Target, the PTS fructose transporter subunit IIB from Bacillota: MMIVAVTGCMMGIAHSHMAAAALKKIAEGRGFQIAVEVQGGIGISYELKPEDIEKADLVIIASDIKIKKEDRFAGKPVCKVKVAEAVKQPGRVLDKGLELLNKWRKDK

Starting binder, a 76-residue minibinder: SKREERFIRRVQRAIARGFEALEERGESPRLIRAVIEMADFLIFLVEREIRKADTRRLRKLRQDVKDFKEWVEGLQ

The predicted pose of the binder on its target:
């Protein structure tokens, strides 16, 4: 299972980085592969590789802002949450994403 | 202002470097303490700038650094 995620924060980068760390920790702790891109006031960090996006089974967008380059995820199941939820309850965010993925696969 | 904008970006970049160091080198007690010390210095710098010109953006930045510090302290 490959997950890609993008975190974004309106005023700074601390919360987007904290969300990225939390999502990475919970996903890896559950045995998933994950790559997380951070968008903020200083630009894009850890930009997702095209090959990782193509392999991705699930996209998580944890952002308080409209993220840049969202069109890269066209045709993928996308779970959208707020930054604070990913920081405080990353397990619930992952559960929501997995539920969305399950529904997506049933619609095939 | 241009000066305030440059200062804000420098502080934000320092925060990003703190996260990067923890990810790349691991969360050793020594590195965690060093990052906390950096966060304290950044808070001092932001508070000094607020005394020169108190703006909403600088107050938000101060809170961003405080949230960063609290998060790093939770790694101990």
């Amino acid at each position: 299972m490959m997950i890609v995620a993008v975190t974004g924060c309106m005023m700074g980068i601390a919360h987007s980085h904290m969300a990225a760390a939390a999502l990475k920790k919970i996903a890896e702790g559950r045995g998933f592969q994950i790559a997380v891109e951070v968008q903020g006031g200083i630009g894009i960090s850890y930009e997702l590789k095209p090959e990782d996006i193509e392999k991705a089974d699930l996209v998580i967008i944890a952002s308080d802002i409209k993220i840049k380059k969202e069109d890269r995820f066209a045709g993928k199941p996308v779970c959208k949450v707020k930054v604070a939820e990913a920081v405080k309850q990353p397990g619930r965010v992952l559960d929501k994403g997995l539920e969305l993925l399950n529904k997506w696969r049933k619609d095939k | 202002s241009k000066r305030e904008e440059r200062f804000i970006r420098r502080v934000q970049r320092a925060i990003a470097r703190g996260f990067e160091a923890l990810e790349e080198r691991g969360e050793s007690p020594r590195l965690i303490r060093a990052v906390i010390e950096m966060a304290d210095f950044l808070i001092f710098l932001v508070e000094r700038e607020i005394r020169k010109a108190d703006t909403r953006r600088l107050r938000k930045l101060r809170q961003d650094v405080k949230d960063f510090k609290e998060w790093v302290e939770g790694l101990q």

The site on the target combines a loop running through Met11, Gly12 and Ile13, a helical stretch from Ala14 to Lys24, and a second loop carrying Gly41, Ile42, Ser45 and Tyr46. The binder meets it with helices 1 and 3. All structures and binding effects here are computed estimates, and none has been tested at the bench. Each round edits the baseline, the best design so far, and is compared with it.

Round 1 makes p.Gln12Leu/p.Ala16His in helix 1, and the design is predicted to bind much better. Binder Gln12 hydrogen-bonds to the backbone of target Met11 and rests against Ile13. Leucine gives up that bond and fits against target Gly12, Gly41 and Ile42, a surface that plausibly suits a nonpolar side chain because glycines leave room for a close approach. One turn along, binder Ala16 only grazes the target, whereas histidine reaches far enough to hydrogen-bond to target His17 and lie against Ile42 and Tyr46. The gain belongs to the pair, and both edits enter the baseline.

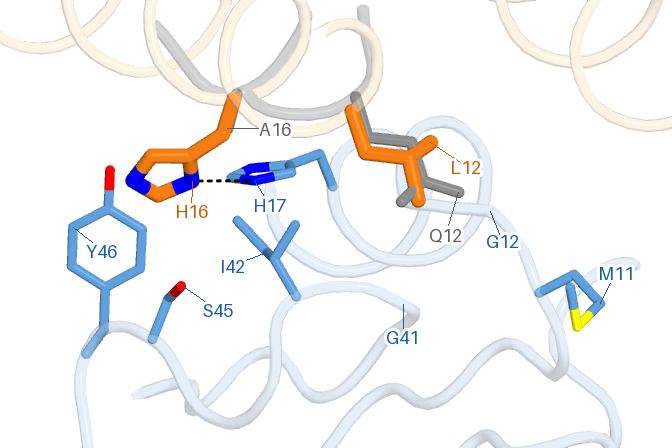
The p.Gln12Leu/p.Ala16His edits near target Met11, Gly12, His17, Gly41, Ile42 and Tyr46, with old side chains in gray, new ones in orange and target residues in blue. Each close-up shows one of several predicted models, with close polar atoms joined by dashes; only those that persist from model to model count as bonds in the text.

Round 2 tries p.Arg57Tyr/p.Asp64Asn in helix 3. The modelled interaction gets much weaker. Binder Arg57 lies against target Met11, which tyrosine hardly reaches. Binder Asp64 sits against target Gly12 and Ala14 and hydrogen-bonds to the backbone of Ile13 and Ala14; asparagine bonds to the backbone of Met11 and Ala14 instead. Elsewhere, binder Ile8 picks up Met11, while binder Leu12 loses Gly12 and Ile42. This suggests a shift in how the binder sits, for which either edit could be responsible. Neither is kept.

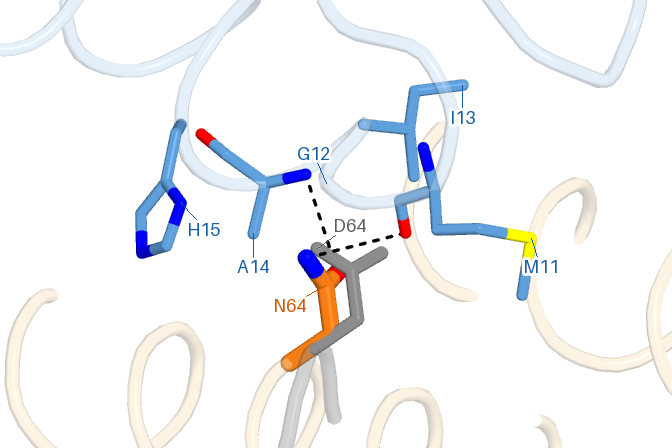
The p.Asp64Asn edit beside target Met11, Gly12, Ile13, Ala14 and His15.

In round 3, p.Arg13Asp in helix 1 has a strongly negative predicted effect. Binder Arg13 leans on target Ile42, and aspartate scarcely touches it. Arginine has a long aliphatic stem that can cover a hydrophobic neighbor while its charged tip stays in water. Aspartate probably lacks the reach, though the reversed charge may also matter. Arg13 stays.

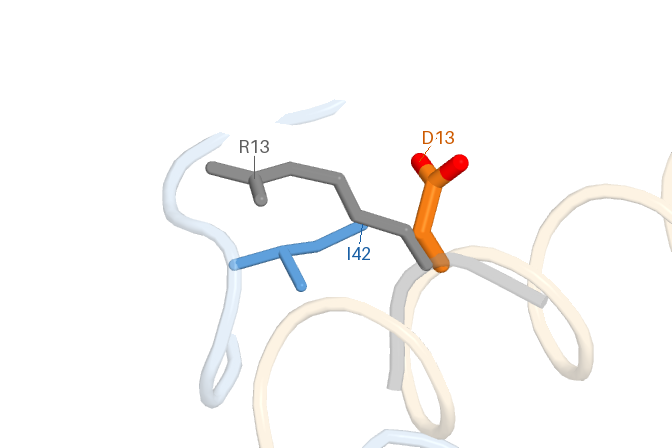
The p.Arg13Asp edit with target Ile42.

Round 4 pairs two helix 3 edits, p.Lys60Asp/p.Asp67Asn, which together are expected to hurt badly. Binder Lys60 rests on target Met11, and aspartate all but loses that contact. At binder position 67, asparagine keeps both the hydrogen bond and the packing that aspartate has with target His15, but removes the charge. The cost could come from an acid near the nonpolar methionine, a weaker pairing with the histidine, or both. The baseline is unchanged.

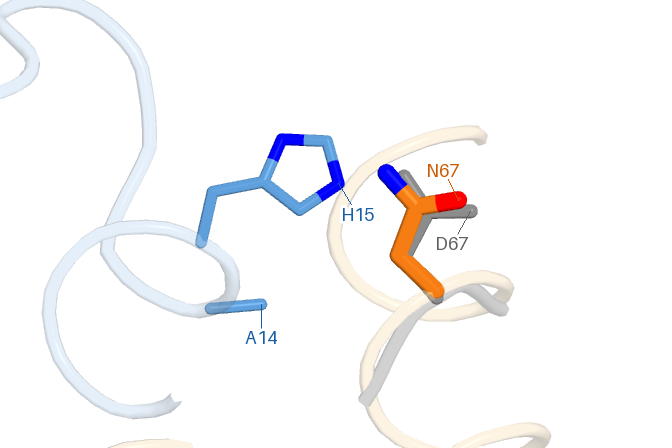
The p.Asp67Asn edit next to target Ala14 and His15.

With p.His16Leu in round 5, the binder is predicted to bind far worse. Leucine at this helix 1 position still touches target His17 and Ile42, but the hydrogen bond to His17 and the contact with Tyr46 disappear. Hydrophobic bulk is apparently not enough here, where histidine offers both a flat ring and polar nitrogens. His16 is retained.

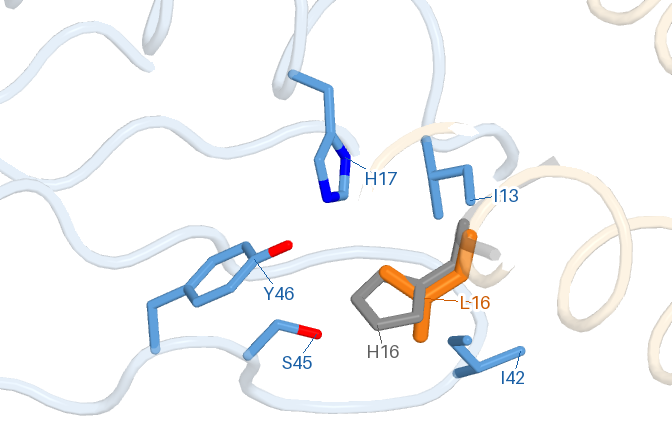
The p.His16Leu edit among target Ile13, His17, Ile42, Ser45 and Tyr46.

Round 6 introduces p.Leu12Ile/p.Phe68Met, in helices 1 and 3 respectively, and the predicted effect is sharply negative. In the baseline, binder Leu12 nestles against target Gly12, Gly41 and Ile42, while binder Phe68 only brushes Ala14. The edited binder cannot be placed reliably on the target, so its new contacts are unknown. Isoleucine branches closer to the backbone than leucine and might fit the loops poorly, but losing the phenylalanine could equally disturb the binder's own packing. Both edits are dropped.

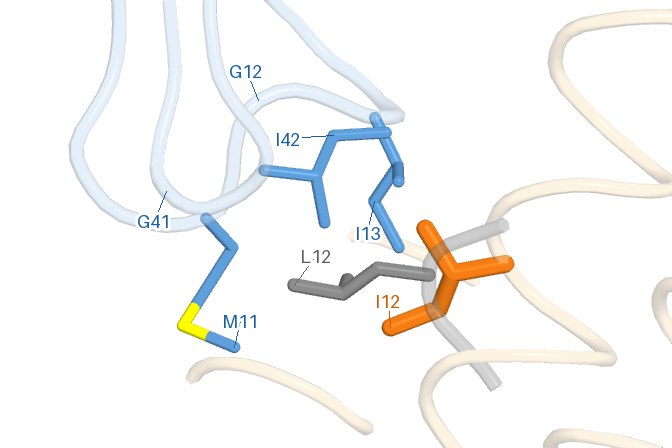
The p.Leu12Ile edit with target Met11, Gly12, Ile13, Gly41 and Ile42.

For round 7 the edit is p.Leu61Val in helix 3, and it is expected to help. Neither leucine nor valine makes a lasting contact with the target, so the interface contacts do not explain the gain. A smaller side chain may let the binder's helices settle slightly differently, though that is conjecture. Val61 joins the baseline.

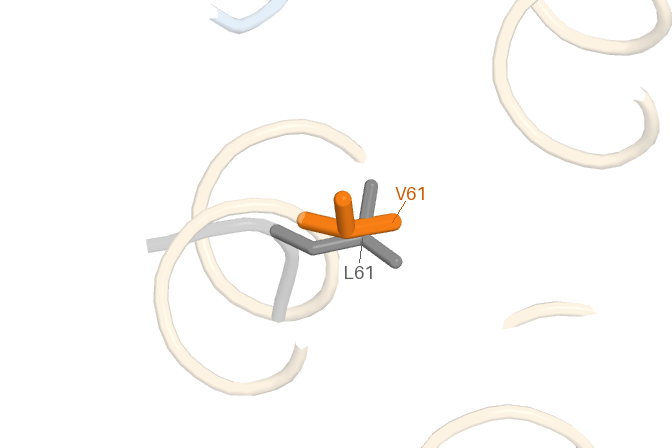
The p.Leu61Val edit, with no target residue close enough to be drawn.

Round 8 lengthens a helix 3 side chain with p.Asp64Glu, and the modelled interaction becomes far weaker. Glutamate preserves the charge, the contact with target Gly12 and the hydrogen bonds to the backbone of Ile13 and Ala14, but no longer packs against Ala14. This is where the target's loop turns into a helix, a place where exposed backbone NH groups commonly welcome a carboxylate. The likely lesson is that geometry counts as well as charge, with the extra methylene making a looser fit. Asp64 remains.

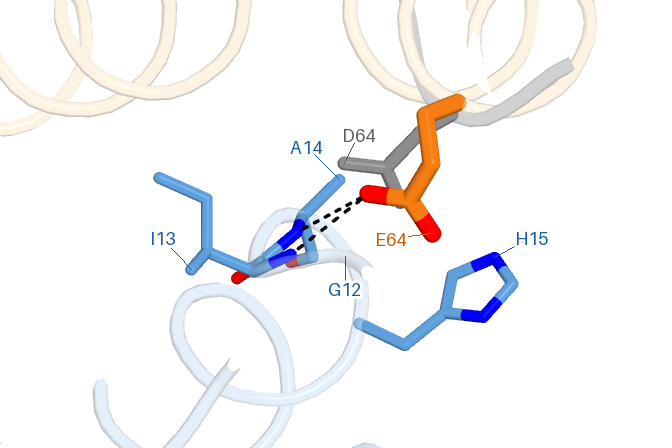
The p.Asp64Glu edit facing target Gly12, Ile13, Ala14 and His15.

The round 9 edit, p.Glu23Pro in helix 1, is predicted to make the design bind worse. Binder Glu23 forms a salt bridge with target Lys24, whereas proline holds no steady contact. Proline also lacks the backbone NH that a helix relies on, so the loss may reflect local distortion as well as the missing charge pair. The edit is discarded.

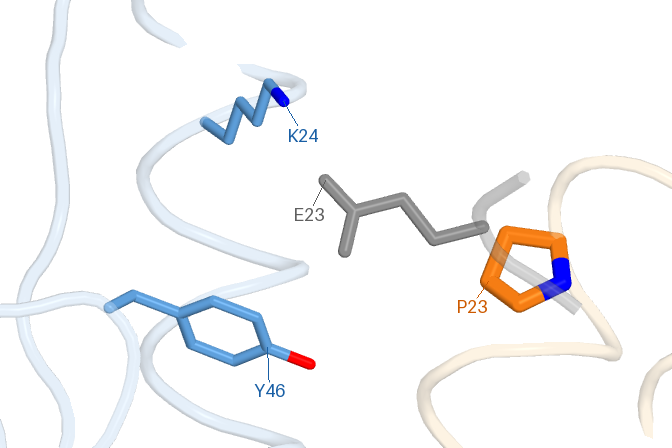
The p.Glu23Pro edit with target Lys24 and Tyr46.

Round 10 combines p.Val11Ile/p.Glu20Gln in helix 1, leaving predicted binding about the same. Binder position 11 stays clear of the target as either valine or isoleucine, and position 20 just skims target Tyr46 as either glutamate or glutamine. These conservative swaps add no new contact, and the baseline stands.

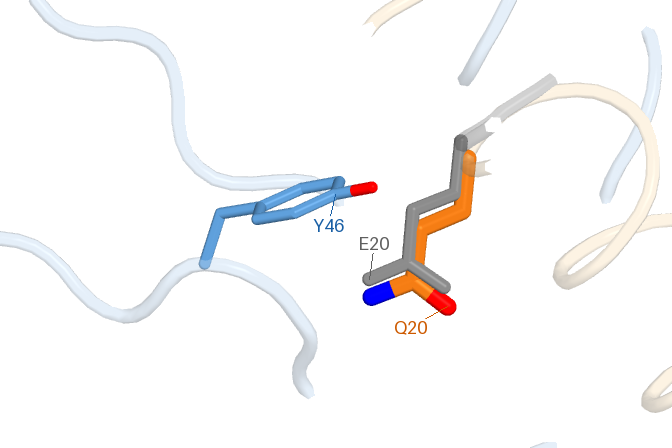
The p.Glu20Gln edit near target Tyr46.

Round 11 takes p.Glu20Gln alone, and the predicted effect is neutral. The glancing contact with target Tyr46 persists, so the charge at binder position 20 seems to matter little. This also makes it unlikely that two opposing effects cancel in round 10. The edit is not adopted.

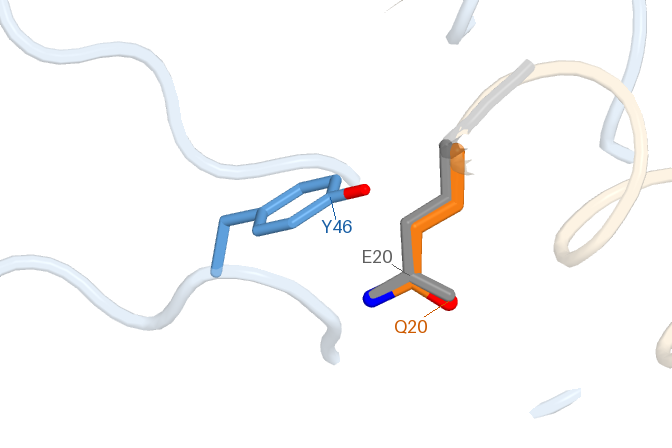
The p.Glu20Gln edit and target Tyr46.

In round 12, p.Glu5Arg/p.Glu20Gln is expected neither to help nor to hurt. Binder position 5, early in helix 1, has no stable target contact with either charge, and Gln20 again sits at the fringe of target Tyr46. Making the binder more positive at these peripheral spots appears to achieve little, and neither edit carries forward.

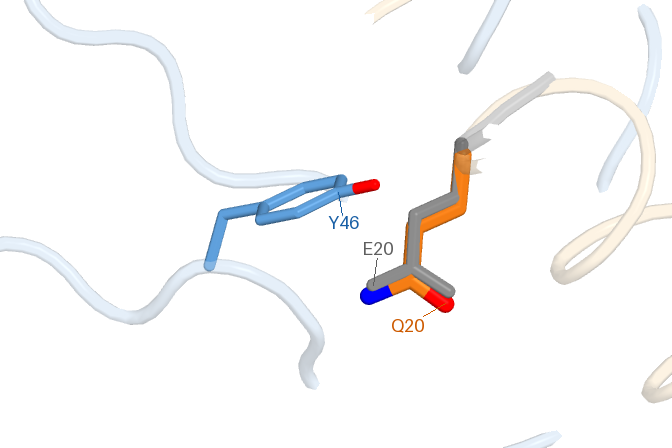
Target Tyr46 alongside the p.Glu20Gln edit.

Round 13 tests p.Glu20Gln/p.Lys60Ala, and the modelled interaction is essentially unchanged. Gln20 behaves as before, and alanine at binder position 60 still packs against target Met11. The lysine's charge and length therefore look dispensable, with the part nearest the backbone enough for the contact. By inference, the drop in round 4 comes from the incoming Asp60, from Asn67 or from both, rather than simply from losing lysine. The baseline keeps Glu20 and Lys60.

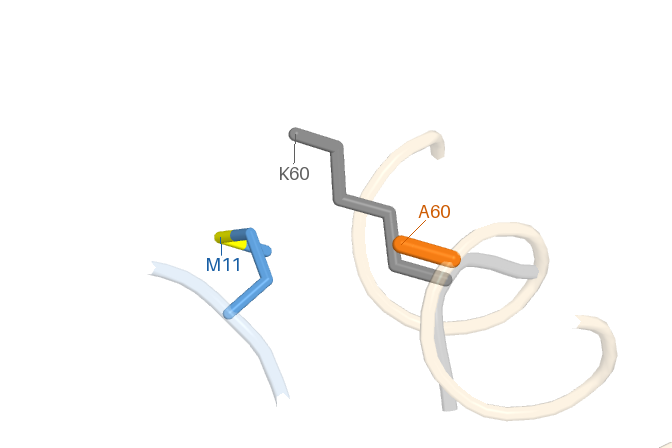
The p.Lys60Ala edit beside target Met11.

Round 14 brings p.Arg57Leu to helix 3, and the design is predicted to bind much worse. Leucine rests against target Met11 just as arginine does, so the contacts leave the drop unexplained. Arginine's charge or long reach may be contributing, which would also fit the tyrosine in round 2, although that edit has a partner. Arg57 is kept.

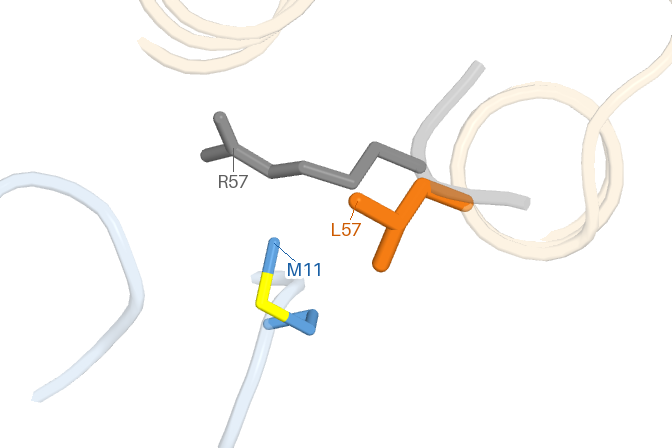
The p.Arg57Leu edit with target Met11.

Round 15 changes neighbors in helix 3 with p.Asp67Thr/p.Phe68Tyr, and the predicted effect is negative. Threonine touches target Ala14, His15 and Met18 but loses the hydrogen bond that binder Asp67 makes to His15. Binder Phe68 grazes target Ala14 and Met18, tyrosine grazes only Ala14, and binder Ile15 comes away from Ala14. Broader packing may not make up for the lost polar pairing, though the two edits cannot be separated. Both are set aside.

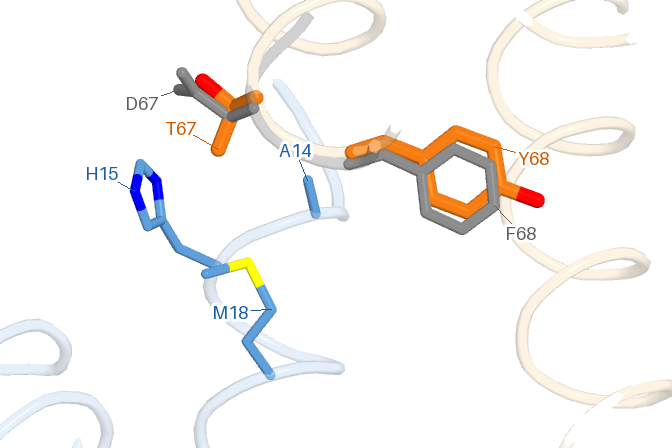
The p.Asp67Thr/p.Phe68Tyr edits near target Ala14, His15 and Met18.

In round 16, p.Glu70Ala in helix 3 makes no appreciable difference to predicted binding. Neither side chain engages the target in any sustained way, which is consistent with the acid being expendable. The baseline stays as it is.

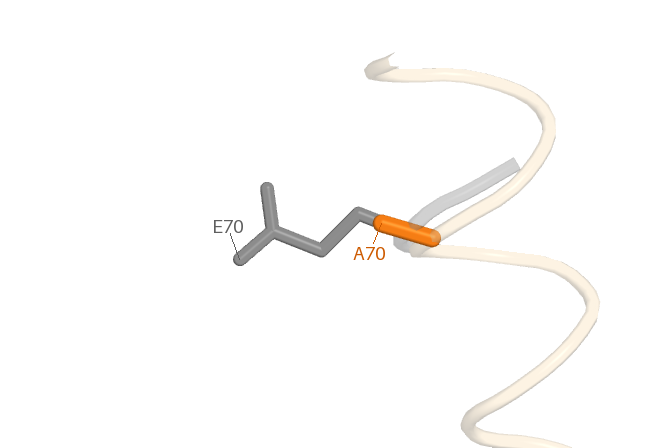
The p.Glu70Ala edit, with no target residue near enough to be shown.

The best design overall is the baseline from round 7, carrying p.Gln12Leu/p.Ala16His/p.Leu61Val. It is predicted to bind much better than the starting binder, and its interface is modelled with confidence.

Final binder: SKREERFIRRVLRAIHRGFEALEERGESPRLIRAVIEMADFLIFLVEREIRKADTRRLRKVRQDVKDFKEWVEGLQ

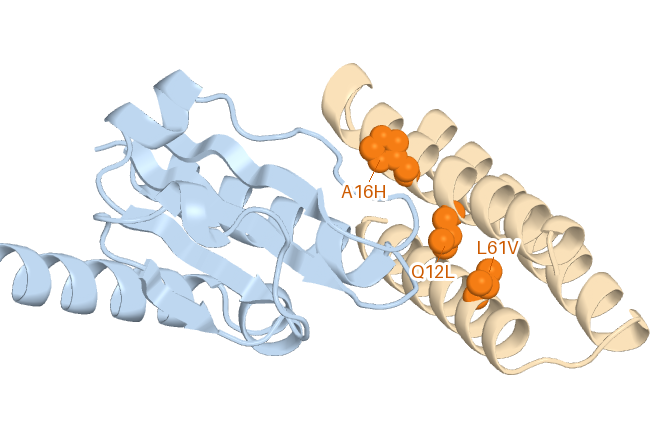
The whole final complex, with the target in pale blue, the binder in pale orange and the side chains that differ from the start as orange spheres.

Against this target, the predictions favor a helix 1 that covers the two loops. Binder Leu12 provides a nonpolar fit against target Gly12, Ile13, Gly41 and Ile42, Arg13 reaches Ile42 with a long side chain, and His16 combines a hydrogen bond to His17 with ring packing on Ile42 and Tyr46. Binder Glu23 supplies an acid for target Lys24. The hydrophobic Ile15, Phe19 and Trp71 together cover target Ile13, Ala14, His17 and Met18, although no round varies them.

On helix 3, the predictions favor the short carboxylate of Asp64 at the backbone of target Ile13 and Ala14, arginine at 57 beside Met11, and valine over leucine at 61, away from the interface. Asp67 opposite target His15 also looks worth keeping, though it is only ever changed within pairs. Position 60 tolerates lysine or alanine, and the swaps tried at 5, 11, 20 and 70 make little difference. The models argue against aspartate at 13, leucine at 16 or 57, proline at 23 and glutamate at 64. Preserving a charge or a contact is not always enough, as the edits at 64 and 57 suggest.